# Editing a nanobody against bacterial peptidyl-tRNA hydrolase

The target was a bacterial peptidyl-tRNA hydrolase, an enzyme that frees tRNA from unfinished peptides. The site spanned a helix, neighbouring strands and a loop.

Target sequence: MKQVIVIRRDLKMRRGKEIAQGAHASMAALLQGATFEADGSVRVAVDPEARAWLQGAFTKIAVKVNSEEELLAVRDRAVAAGIPHALIQDAGRTEFHGVPTYTALAVGPASTERIDPVTGDLSLY

Starting nanobody: QVQLQESGGGLVQAGGSLRLSCAASGSIIFRADMGWYRQAPGKQREFVAISEVGNTQYAGSVKGRFTISRDNAKNTVYLQMNSLEPEDTAVYYCNVEFFGISYWGQGTQVTVSA

The two are predicted to dock like this:
Amino acid sequence: MKQVIVIRRDLKMRRGKEIAQGAHASMAALLQGATFEADGSVRVAVDPEARAWLQGAFTKIAVKVNSEEELLAVRDRAVAAGIPHALIQDAGRTEFHGVPTYTALAVGPASTERIDPVTGDLSLY
Amino acid sequence: QVQLQESGGGLVQAGGSLRLSCAASGSIIFRADMGWYRQAPGKQREFVAISEVGNTQYAGSVKGRFTISRDNAKNTVYLQMNSLEPEDTAVYYCNVEFFGISYWGQGTQVTVSA
Repeated sequence: MKQVIVIRRDLKMRRGKEIAQGAHASMAALLQGATFEADGSVRVAVDPEARAWLQGAFTKIAVKVNSEEELLAVRDRAVAAGIPHALIQDAGRTEFHGVPTYTALAVGPASTERIDPVTGDLSLY
Repeated sequence: QVQLQESGGGLVQAGGSLRLSCAASGSIIFRADMGWYRQAPGKQREFVAISEVGNTQYAGSVKGRFTISRDNAKNTVYLQMNSLEPEDTAVYYCNVEFFGISYWGQGTQVTVSA
């Protein structure tokens, strides 16, 4: 089981920003469907592959793309494959001059066999 | 999952006012950041205002003229736009941000005539 984090290298984000965007993507892929309970707990329904990922080595792989078009193409492949994913759009409030900007995508968690058709052609970052 | 419906756009003369509303529905609305962006013809969509937990922020071009407010009981965010200028002419979009993911309404047209 693994999760692949896809970063827009062409944006030339400072290192801290890139790390933050990757963290957004990784967490959102799991938490975006969370239920916030009245007792202060947070409940997340996960599929068997996500559960196995959470109980295992928690593996994440970072890869890069060089355009918004490439990033969105990877997202479209994840949708077609039915793989959990999260596409991060930075609001542009502190960077990107007020323009909302797609910065990162998380694909998975899922089995390597299911993820490799989606991200296997991308360069390691 | 999240549905957003903007209303309140229209035609107004320079110096006039409009109030935009955005009603949100779905499972995680009252804790999400809610805000407004706008897109003028031939330009990229740009930030206008956002209501966060305990904070509000405005684009510099609208500070002092626009006020964002929120009614959590109705899951609705408002944008009061005063002292409107022709440069404020755009489609205004409601935005909900949750876990770094953006959700958008269909937009409402605001036209400010000279």

Numbering is sequential along each chain rather than following an antibody scheme. The nanobody's third binding loop, CDR3, initially lay against target Ala28, Leu31, Gln32, Phe36 and Gln89, while CDR2 and the framework met the target loop around Arg93. Every structure was computed, and every effect on binding was judged from a prediction model's rating of the interface rather than measured. Each round edited the nanobody, starting from the best version so far, the working design.

Round 1. Three CDR3 edits were made: phenylalanine 98 to leucine, glycine 100 to alanine and serine 102 to aspartate. Phe98 had packed against target Phe36, while Ser102 and the Gly100 backbone had hydrogen-bonded to target Gln89. Predicted binding was far weaker, and the starting nanobody remained the working design. No reliable pose emerged, so the cause could not be traced.

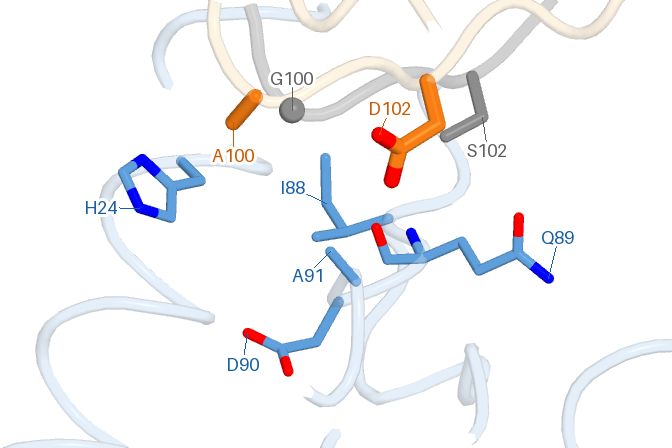
Glycine 100 to alanine and serine 102 to aspartate near target Gln89, with old side chains gray, new ones orange and target residues blue. The close-ups each come from a single predicted structure, whose polar contacts are dashed; the text counts only contacts that most of the models share.

Round 2. The edits were arginine 31 to tyrosine in CDR1 and phenylalanine 98 to isoleucine. Arg31 had no stable partner, and Phe98 touched target Phe36. The variant scored level with the working design and was not kept. Tyr31 took up packing on target Phe36 as Ile98 let go, possibly a compensation, and binder Glu97 lost its salt bridge to target Arg93.

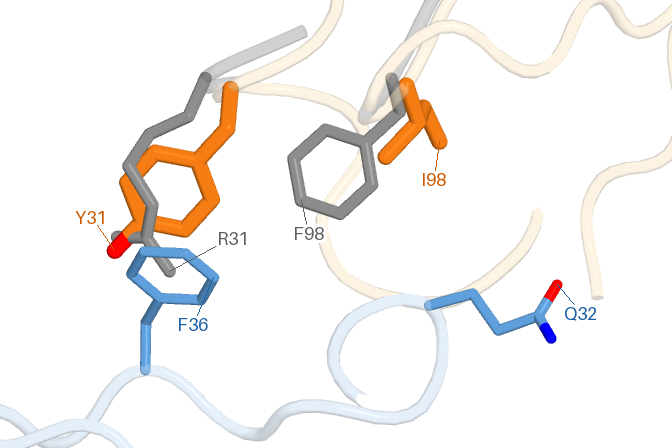
Phenylalanine 98 to isoleucine and arginine 31 to tyrosine, with target Gln32 and Phe36.

Round 3. Phenylalanine 99 was changed to glutamate and isoleucine 101 to glutamine. Both CDR3 residues had rested on target Ala28 and Gln32, with Phe99 also reaching Leu31 and Phe36. The variant was expected to be a much weaker binder and was discarded. It could not be placed with confidence, plausibly because polar groups shed water at a cost this largely nonpolar patch cannot repay.

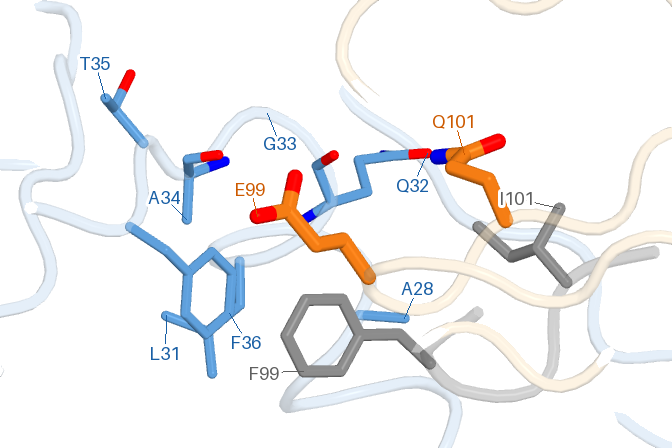
Phenylalanine 99 to glutamate and isoleucine 101 to glutamine, overlaid on the earlier pose beside target Ala28, Leu31, Gln32 and Phe36.

Round 4. This round combined arginine 31 to isoleucine, phenylalanine 99 to valine and isoleucine 101 to tyrosine, altering a free CDR1 residue and both side chains on that patch. Predicted binding was essentially unchanged, and the working design stood. Ile31 stayed free, and the valine kept only target Phe36. Tyr101 hydrogen-bonded to target Gln32 and the backbones of Ala28 and His85, perhaps offsetting lost bonds to target Gln89 and Arg93.

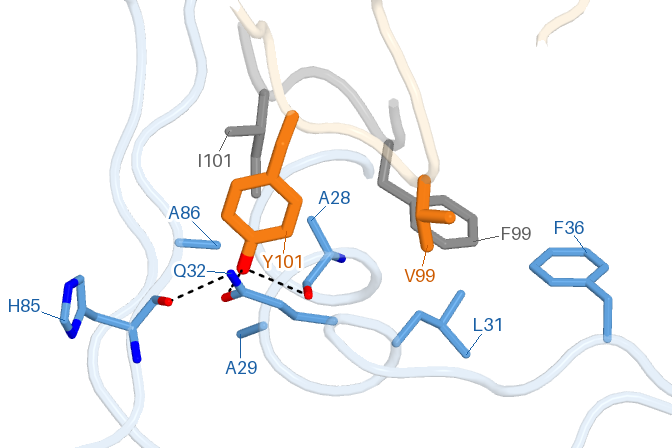
Isoleucine 101 to tyrosine and phenylalanine 99 to valine, with target Ala28, Gln32, Phe36 and His85.

Round 5. Arginine 31 to tyrosine was paired with asparagine 55 to glycine in CDR2. Neither original residue steadily touched the target. The variant performed like the working design in silico and was set aside. Neither replacement made lasting contact, suggesting that both positions were peripheral.

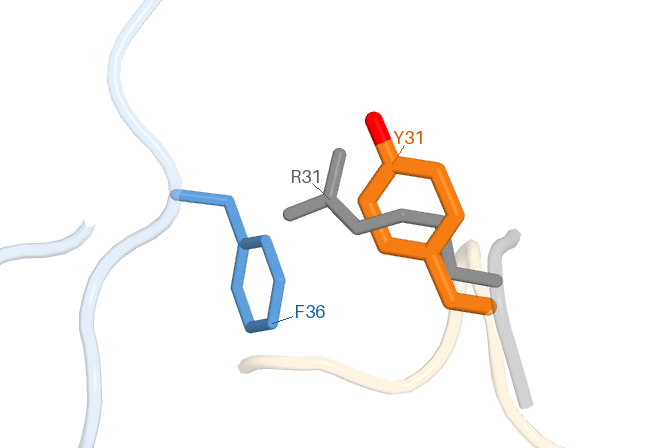
Arginine 31 to tyrosine, with target Phe36.

Round 6. The edits were glutamine 57 to leucine in CDR2 and phenylalanine 98 to aspartate. Gln57 had grazed target Arg93, and Phe98 had lain on target Phe36. Predicted binding held steady, and neither edit was retained. Leu57 remained marginal and Asp98 had no partner, so the ring at 98 appeared dispensable.

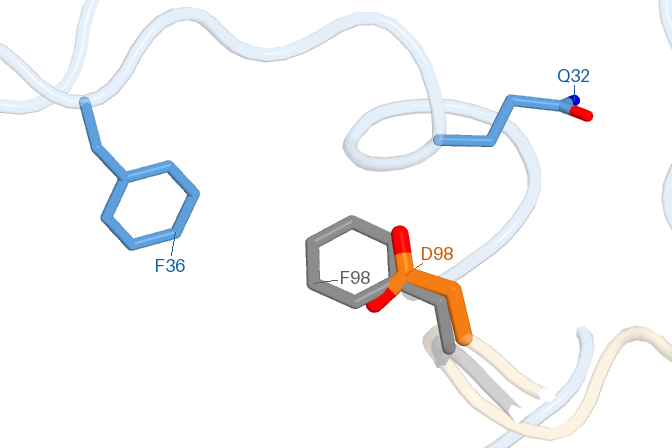
Phenylalanine 98 to aspartate, with target Gln32 and Phe36.

Round 7. Phenylalanine 98 became valine and phenylalanine 99 became isoleucine, replacing both CDR3 rings on target Phe36. The variant scored about even with the working design, which was retained. Val98 lost contact, as did the backbone bond from binder Gly100 to target Gln89. Ile99 still covered target Ala28, Leu31 and Phe36, suggesting that an aliphatic side chain could serve there.

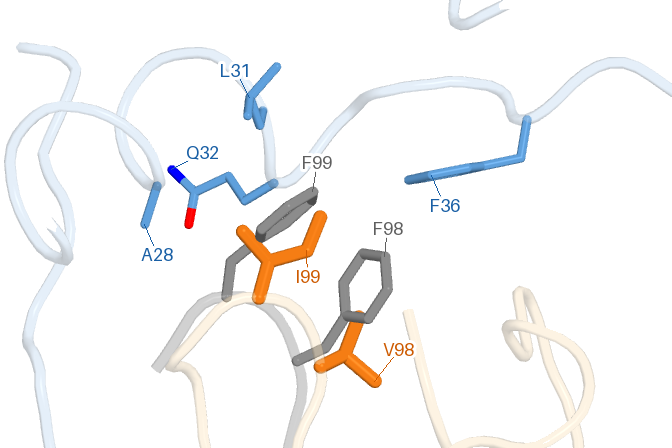
Phenylalanine 99 to isoleucine and phenylalanine 98 to valine, with target Ala28, Leu31 and Phe36.

Round 8. Isoleucine 50 in CDR2 was changed to tryptophan, and glycine 100 to lysine. Ile50 had packed on target Arg93, and Gly100 had offered only its backbone to target Gln89. Predicted binding was stronger, and the variant became the working design. Trp50 stayed on Arg93, while Lys100 kept the backbone bond and reached target His24 and Ile88. A ring against arginine and a long chain on previously uncovered surface could each have helped.

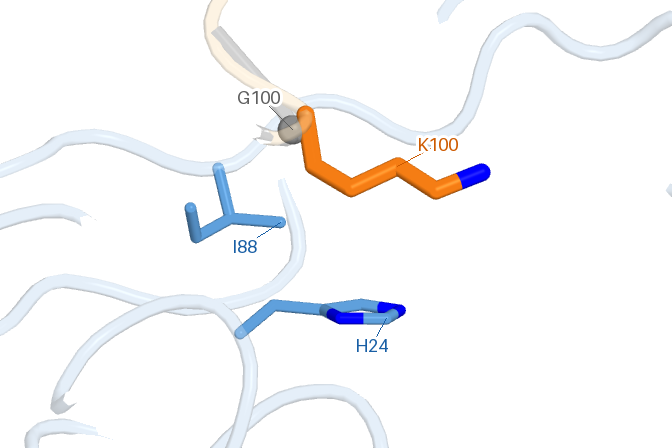
Glycine 100 to lysine, with target His24 and Ile88.

Round 9. The edits were isoleucine 29 to leucine in CDR1 and glutamate 52 to arginine in CDR2. The old residues only brushed target Phe36 and Arg93, respectively. Predicted binding hardly moved, and the working design stood. Leu29 packed on Phe36, and Arg52 had no steady partner. The charge reversal was probably tolerated because Glu52 was already marginal.

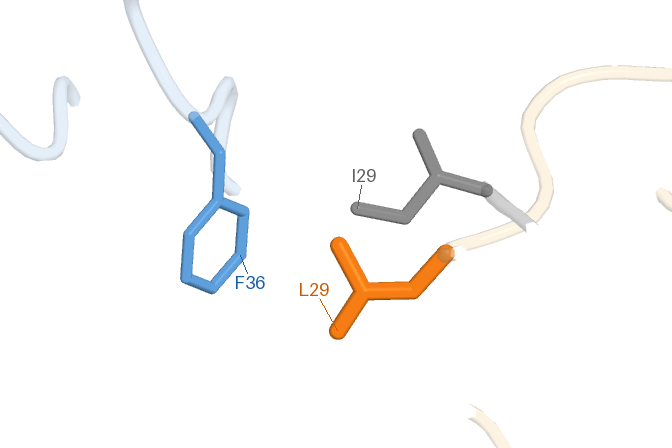
Isoleucine 29 to leucine, with target Phe36.

Round 10. Glutamate 52 and serine 102 were each changed to aspartate. Glu52 had skimmed target Arg93, and Ser102 had hydrogen-bonded to target Gln89. The variant underperformed badly in silico and was dropped. It lacked a dependable pose, like the earlier Asp102 variant. A carboxylate may fit poorly against this strand, although that edit was never tested alone.

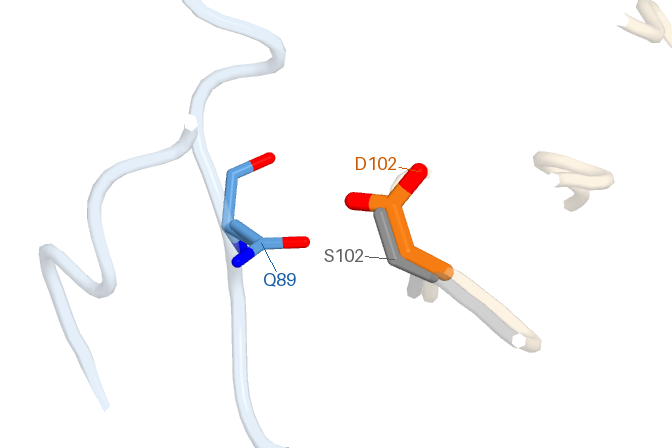
Serine 102 to aspartate, with target Gln89.

Round 11. This round made isoleucine 29 to valine, arginine 31 to leucine and isoleucine 101 to alanine. Ile29 had grazed target Phe36, Arg31 was free, and Ile101 had packed on target Ala28, Gln32 and Ala86. The variant scored far below the working design and was rejected. No trustworthy pose was obtained. Since other CDR1 edits had been tolerated, lost bulk at 101 was the likeliest cause.

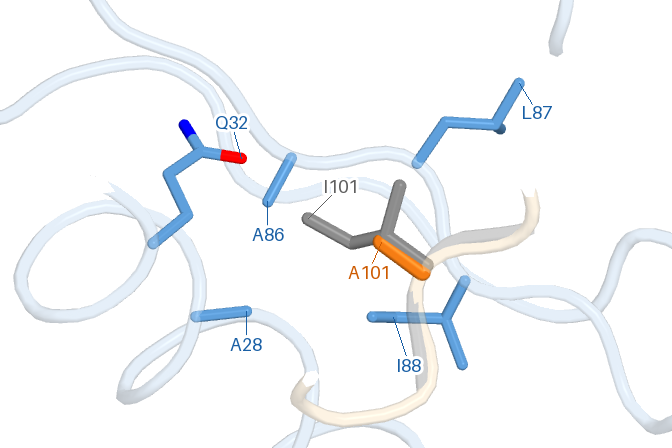
Isoleucine 101 to alanine, with target Ala28, Gln32 and Ala86.

Round 12. The edits were tryptophan 50 to glutamate, isoleucine 101 to valine and serine 102 to tyrosine. Trp50 had contacted target Arg93, Ile101 target Ala28, Gln32 and Ala86, and Ser102 target Gln89. Predicted binding was weaker, so none was kept. Glu50 formed a salt bridge with Arg93, and Tyr102 packed on target Gln89 and Ala91. However, Val101 barely reached its neighbours, and framework Tyr37 and Phe47 lost hydrogen bonds to the target backbone, which may have outweighed the gains.

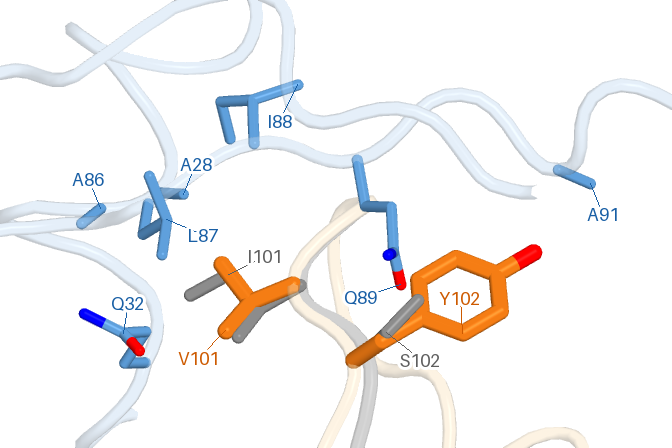
Isoleucine 101 to valine and serine 102 to tyrosine, with target Ala28, Gln32, Gln89 and Ala91.

Round 13. Phenylalanine 98 became isoleucine, phenylalanine 99 tyrosine and lysine 100 methionine. Both rings had touched target Phe36, and Lys100 had lain on target His24 and Ile88. The variant was expected to be a weaker binder and was not adopted. Met100 preserved the lysine's contacts, but neither Ile98 nor Tyr99 held Phe36. Uncovering that ring may have been costly.

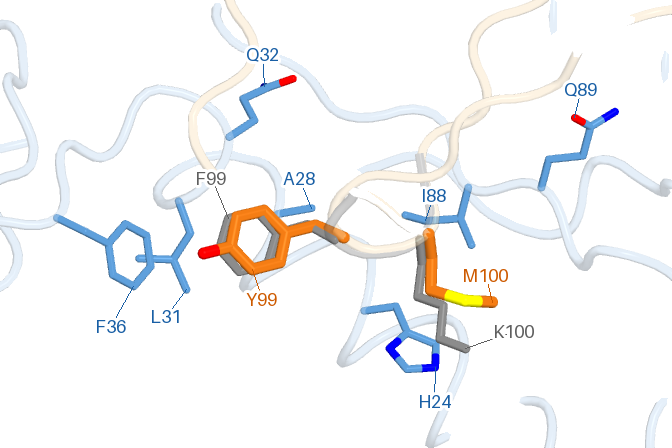
Phenylalanine 99 to tyrosine and lysine 100 to methionine, with target His24, Leu31, Phe36 and Ile88.

Round 14. Glutamine 57 to tyrosine accompanied serine 102 to threonine. Gln57 had lightly touched target Arg93, and Ser102 had bonded to target Gln89. The variant scored below the working design, which stayed in place. Thr102 reproduced the serine's contacts and Tyr57 had no stable partner, leaving the decline largely unexplained.

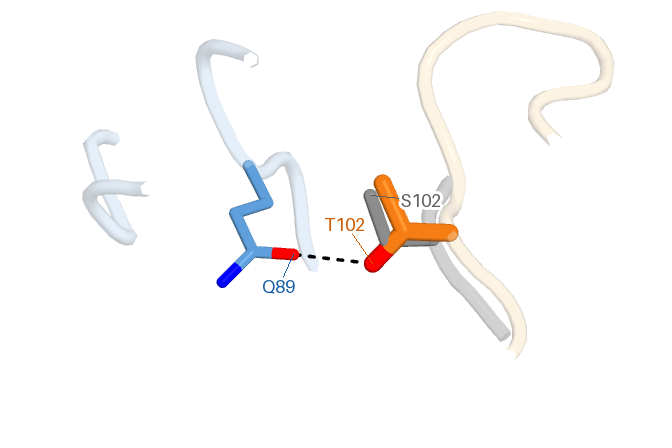
Serine 102 to threonine, with target Gln89.

Round 15. The edits were phenylalanine 98 to lysine, lysine 100 to tyrosine and serine 102 to isoleucine. The old residues had met target Phe36, His24 with Ile88, and Gln89, respectively. The variant outperformed the working design in silico and replaced it. Lys98 had no steady contact, and Tyr100 kept its predecessor's partners. Ile102 traded a hydrogen bond for packing across target Gln89 and Ala91, a plausible but unisolated source of the gain.

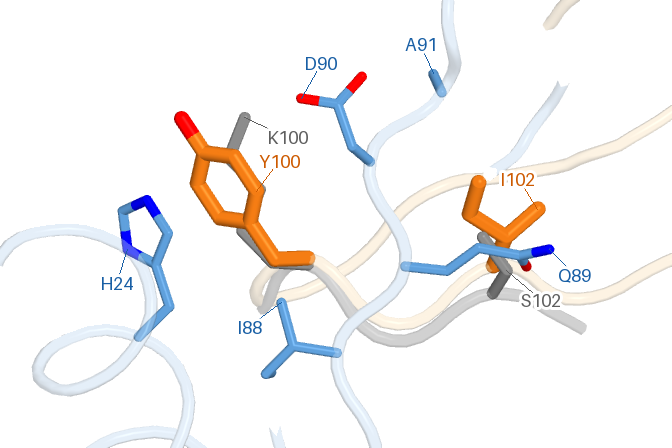
Lysine 100 to tyrosine and serine 102 to isoleucine, with target His24, Ile88, Gln89 and Ala91.

Round 16. This round combined tryptophan 50 to phenylalanine, glutamine 57 to glutamate and tyrosine 100 to lysine. Trp50 had packed on target Arg93, Gln57 had grazed target Arg93 and Thr94, and Tyr100 had covered target His24 and Ile88. Predicted binding was stronger, and all three were carried forward. Phe50 and Lys100 preserved the packing. Glu57 formed a salt bridge with Arg93, and binder Lys98 bonded to the backbone of target Gln32. These polar contacts probably contributed.

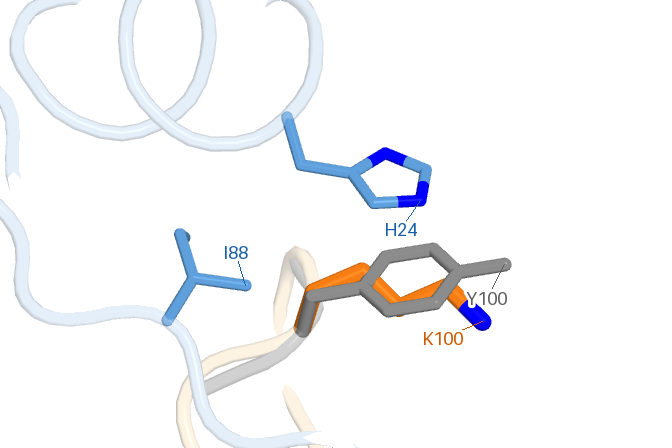
Tyrosine 100 to lysine, with target His24 and Ile88.

Round 17. Three CDR3 edits were made: glutamate 97 to leucine, lysine 100 to histidine and isoleucine 102 to glutamine. Glu97 had paired with target Arg93, Lys100 had packed on target His24 and Ile88, and Ile102 on target Gln89 and Ala91. The variant scored far below the working design and was discarded. His100 added a hydrogen bond to His24, but the salt bridge, the Ala91 packing and the Lys98 bond disappeared. The losses probably acted together, since that bridge had lapsed harmlessly in rounds 2 and 4.

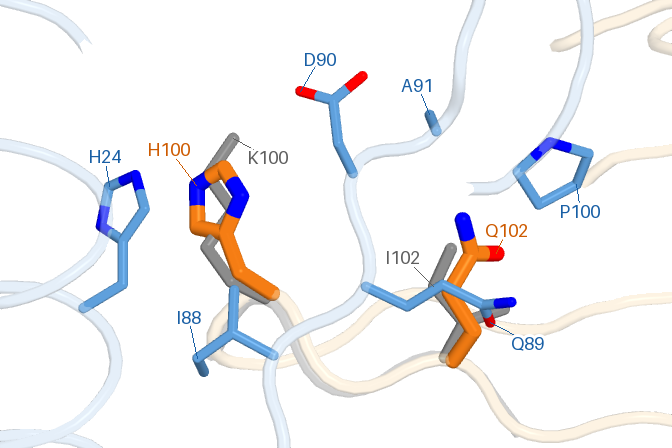
Lysine 100 to histidine and isoleucine 102 to glutamine, with target His24, Ile88, Gln89 and Ala91.

Round 18. The edits were phenylalanine 50 to tryptophan and lysine 98 to phenylalanine. Phe50 had rested on target Arg93, and Lys98 had bonded to the target Gln32 backbone. The variant underperformed in silico, and the working design stood. Trp50 kept Arg93, while binder Phe98 and Phe30 packed on target Phe36. That packing may have been worth less than the lost hydrogen bond, though position 50 could also have mattered.

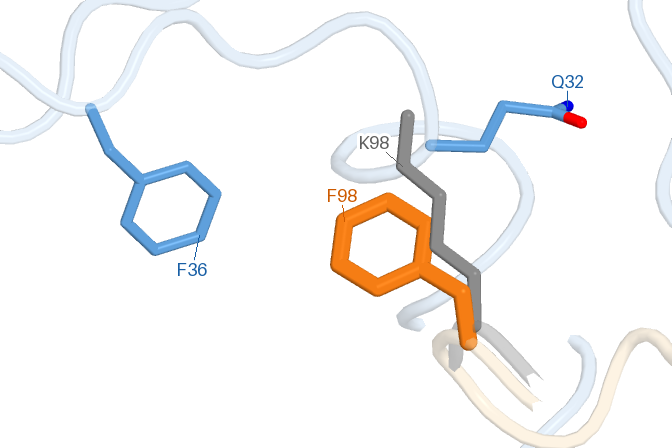
Lysine 98 to phenylalanine, with target Gln32 and Phe36.

Round 19. Lysine 98 became glycine, phenylalanine 99 asparagine and isoleucine 101 phenylalanine. All three had engaged the target helix around Gln32. Predicted binding was weaker, and the edits were dropped. Gly98 and Asn99 made no steady contact, while Phe101 packed on target Gln32 and Ala86. Binder Lys100 shifted toward target Ala28 and Leu31, losing Ile88 and its backbone bond to Gln89. Vacating the nonpolar patch probably allowed CDR3 to slip.

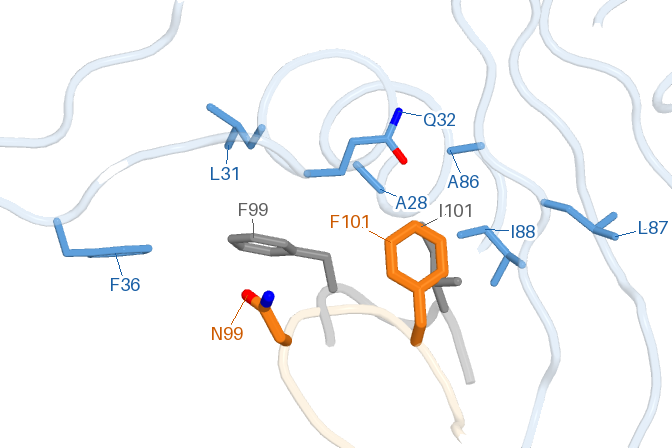
Isoleucine 101 to phenylalanine and phenylalanine 99 to asparagine, with target Ala28, Leu31, Gln32 and Ala86.

The best design came from round 16 and differed from the start by Phe50, Glu57, Lys98, Lys100 and Ile102. It had a confidently modelled interface and was expected to be a much stronger binder.

Final nanobody: QVQLQESGGGLVQAGGSLRLSCAASGSIIFRADMGWYRQAPGKQREFVAFSEVGNTEYAGSVKGRFTISRDNAKNTVYLQMNSLEPEDTAVYYCNVEKFKIIYWGQGTQVTVSA

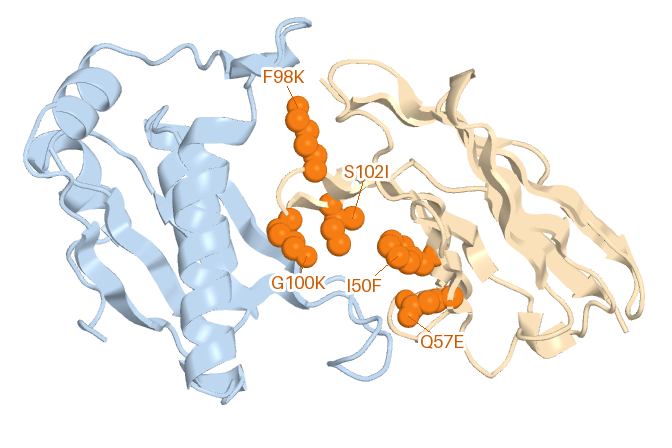
The final complex, with the target pale blue, the nanobody pale orange and side chains that differ from the start as orange spheres.

The predictions favored a CDR3 that covered both helix and strand. At binder positions 99 and 101, they preferred substantial hydrophobic side chains against target Ala28, Leu31, Gln32 and Phe36. Position 100 suited lysine or tyrosine lying on target His24 and Ile88, with its backbone bonded to Gln89. Isoleucine at 102 covered target Gln89 and Ala91, and lysine at the more tolerant position 98 could reach the target Gln32 backbone.

Around target Arg93, the favored arrangement was an aromatic ring at binder position 50 with glutamates at 57 and 97. Framework Tyr37, Gln44, Phe47 and Trp104 held the target from Gln89 to Pro100, whereas CDR1 edits brought no evident gain. Because edits always came in groups, individual assignments remained inferences. On that basis, the predictions argued against glutamate or asparagine at 99, small side chains or glutamine at 101, and aspartate at 102.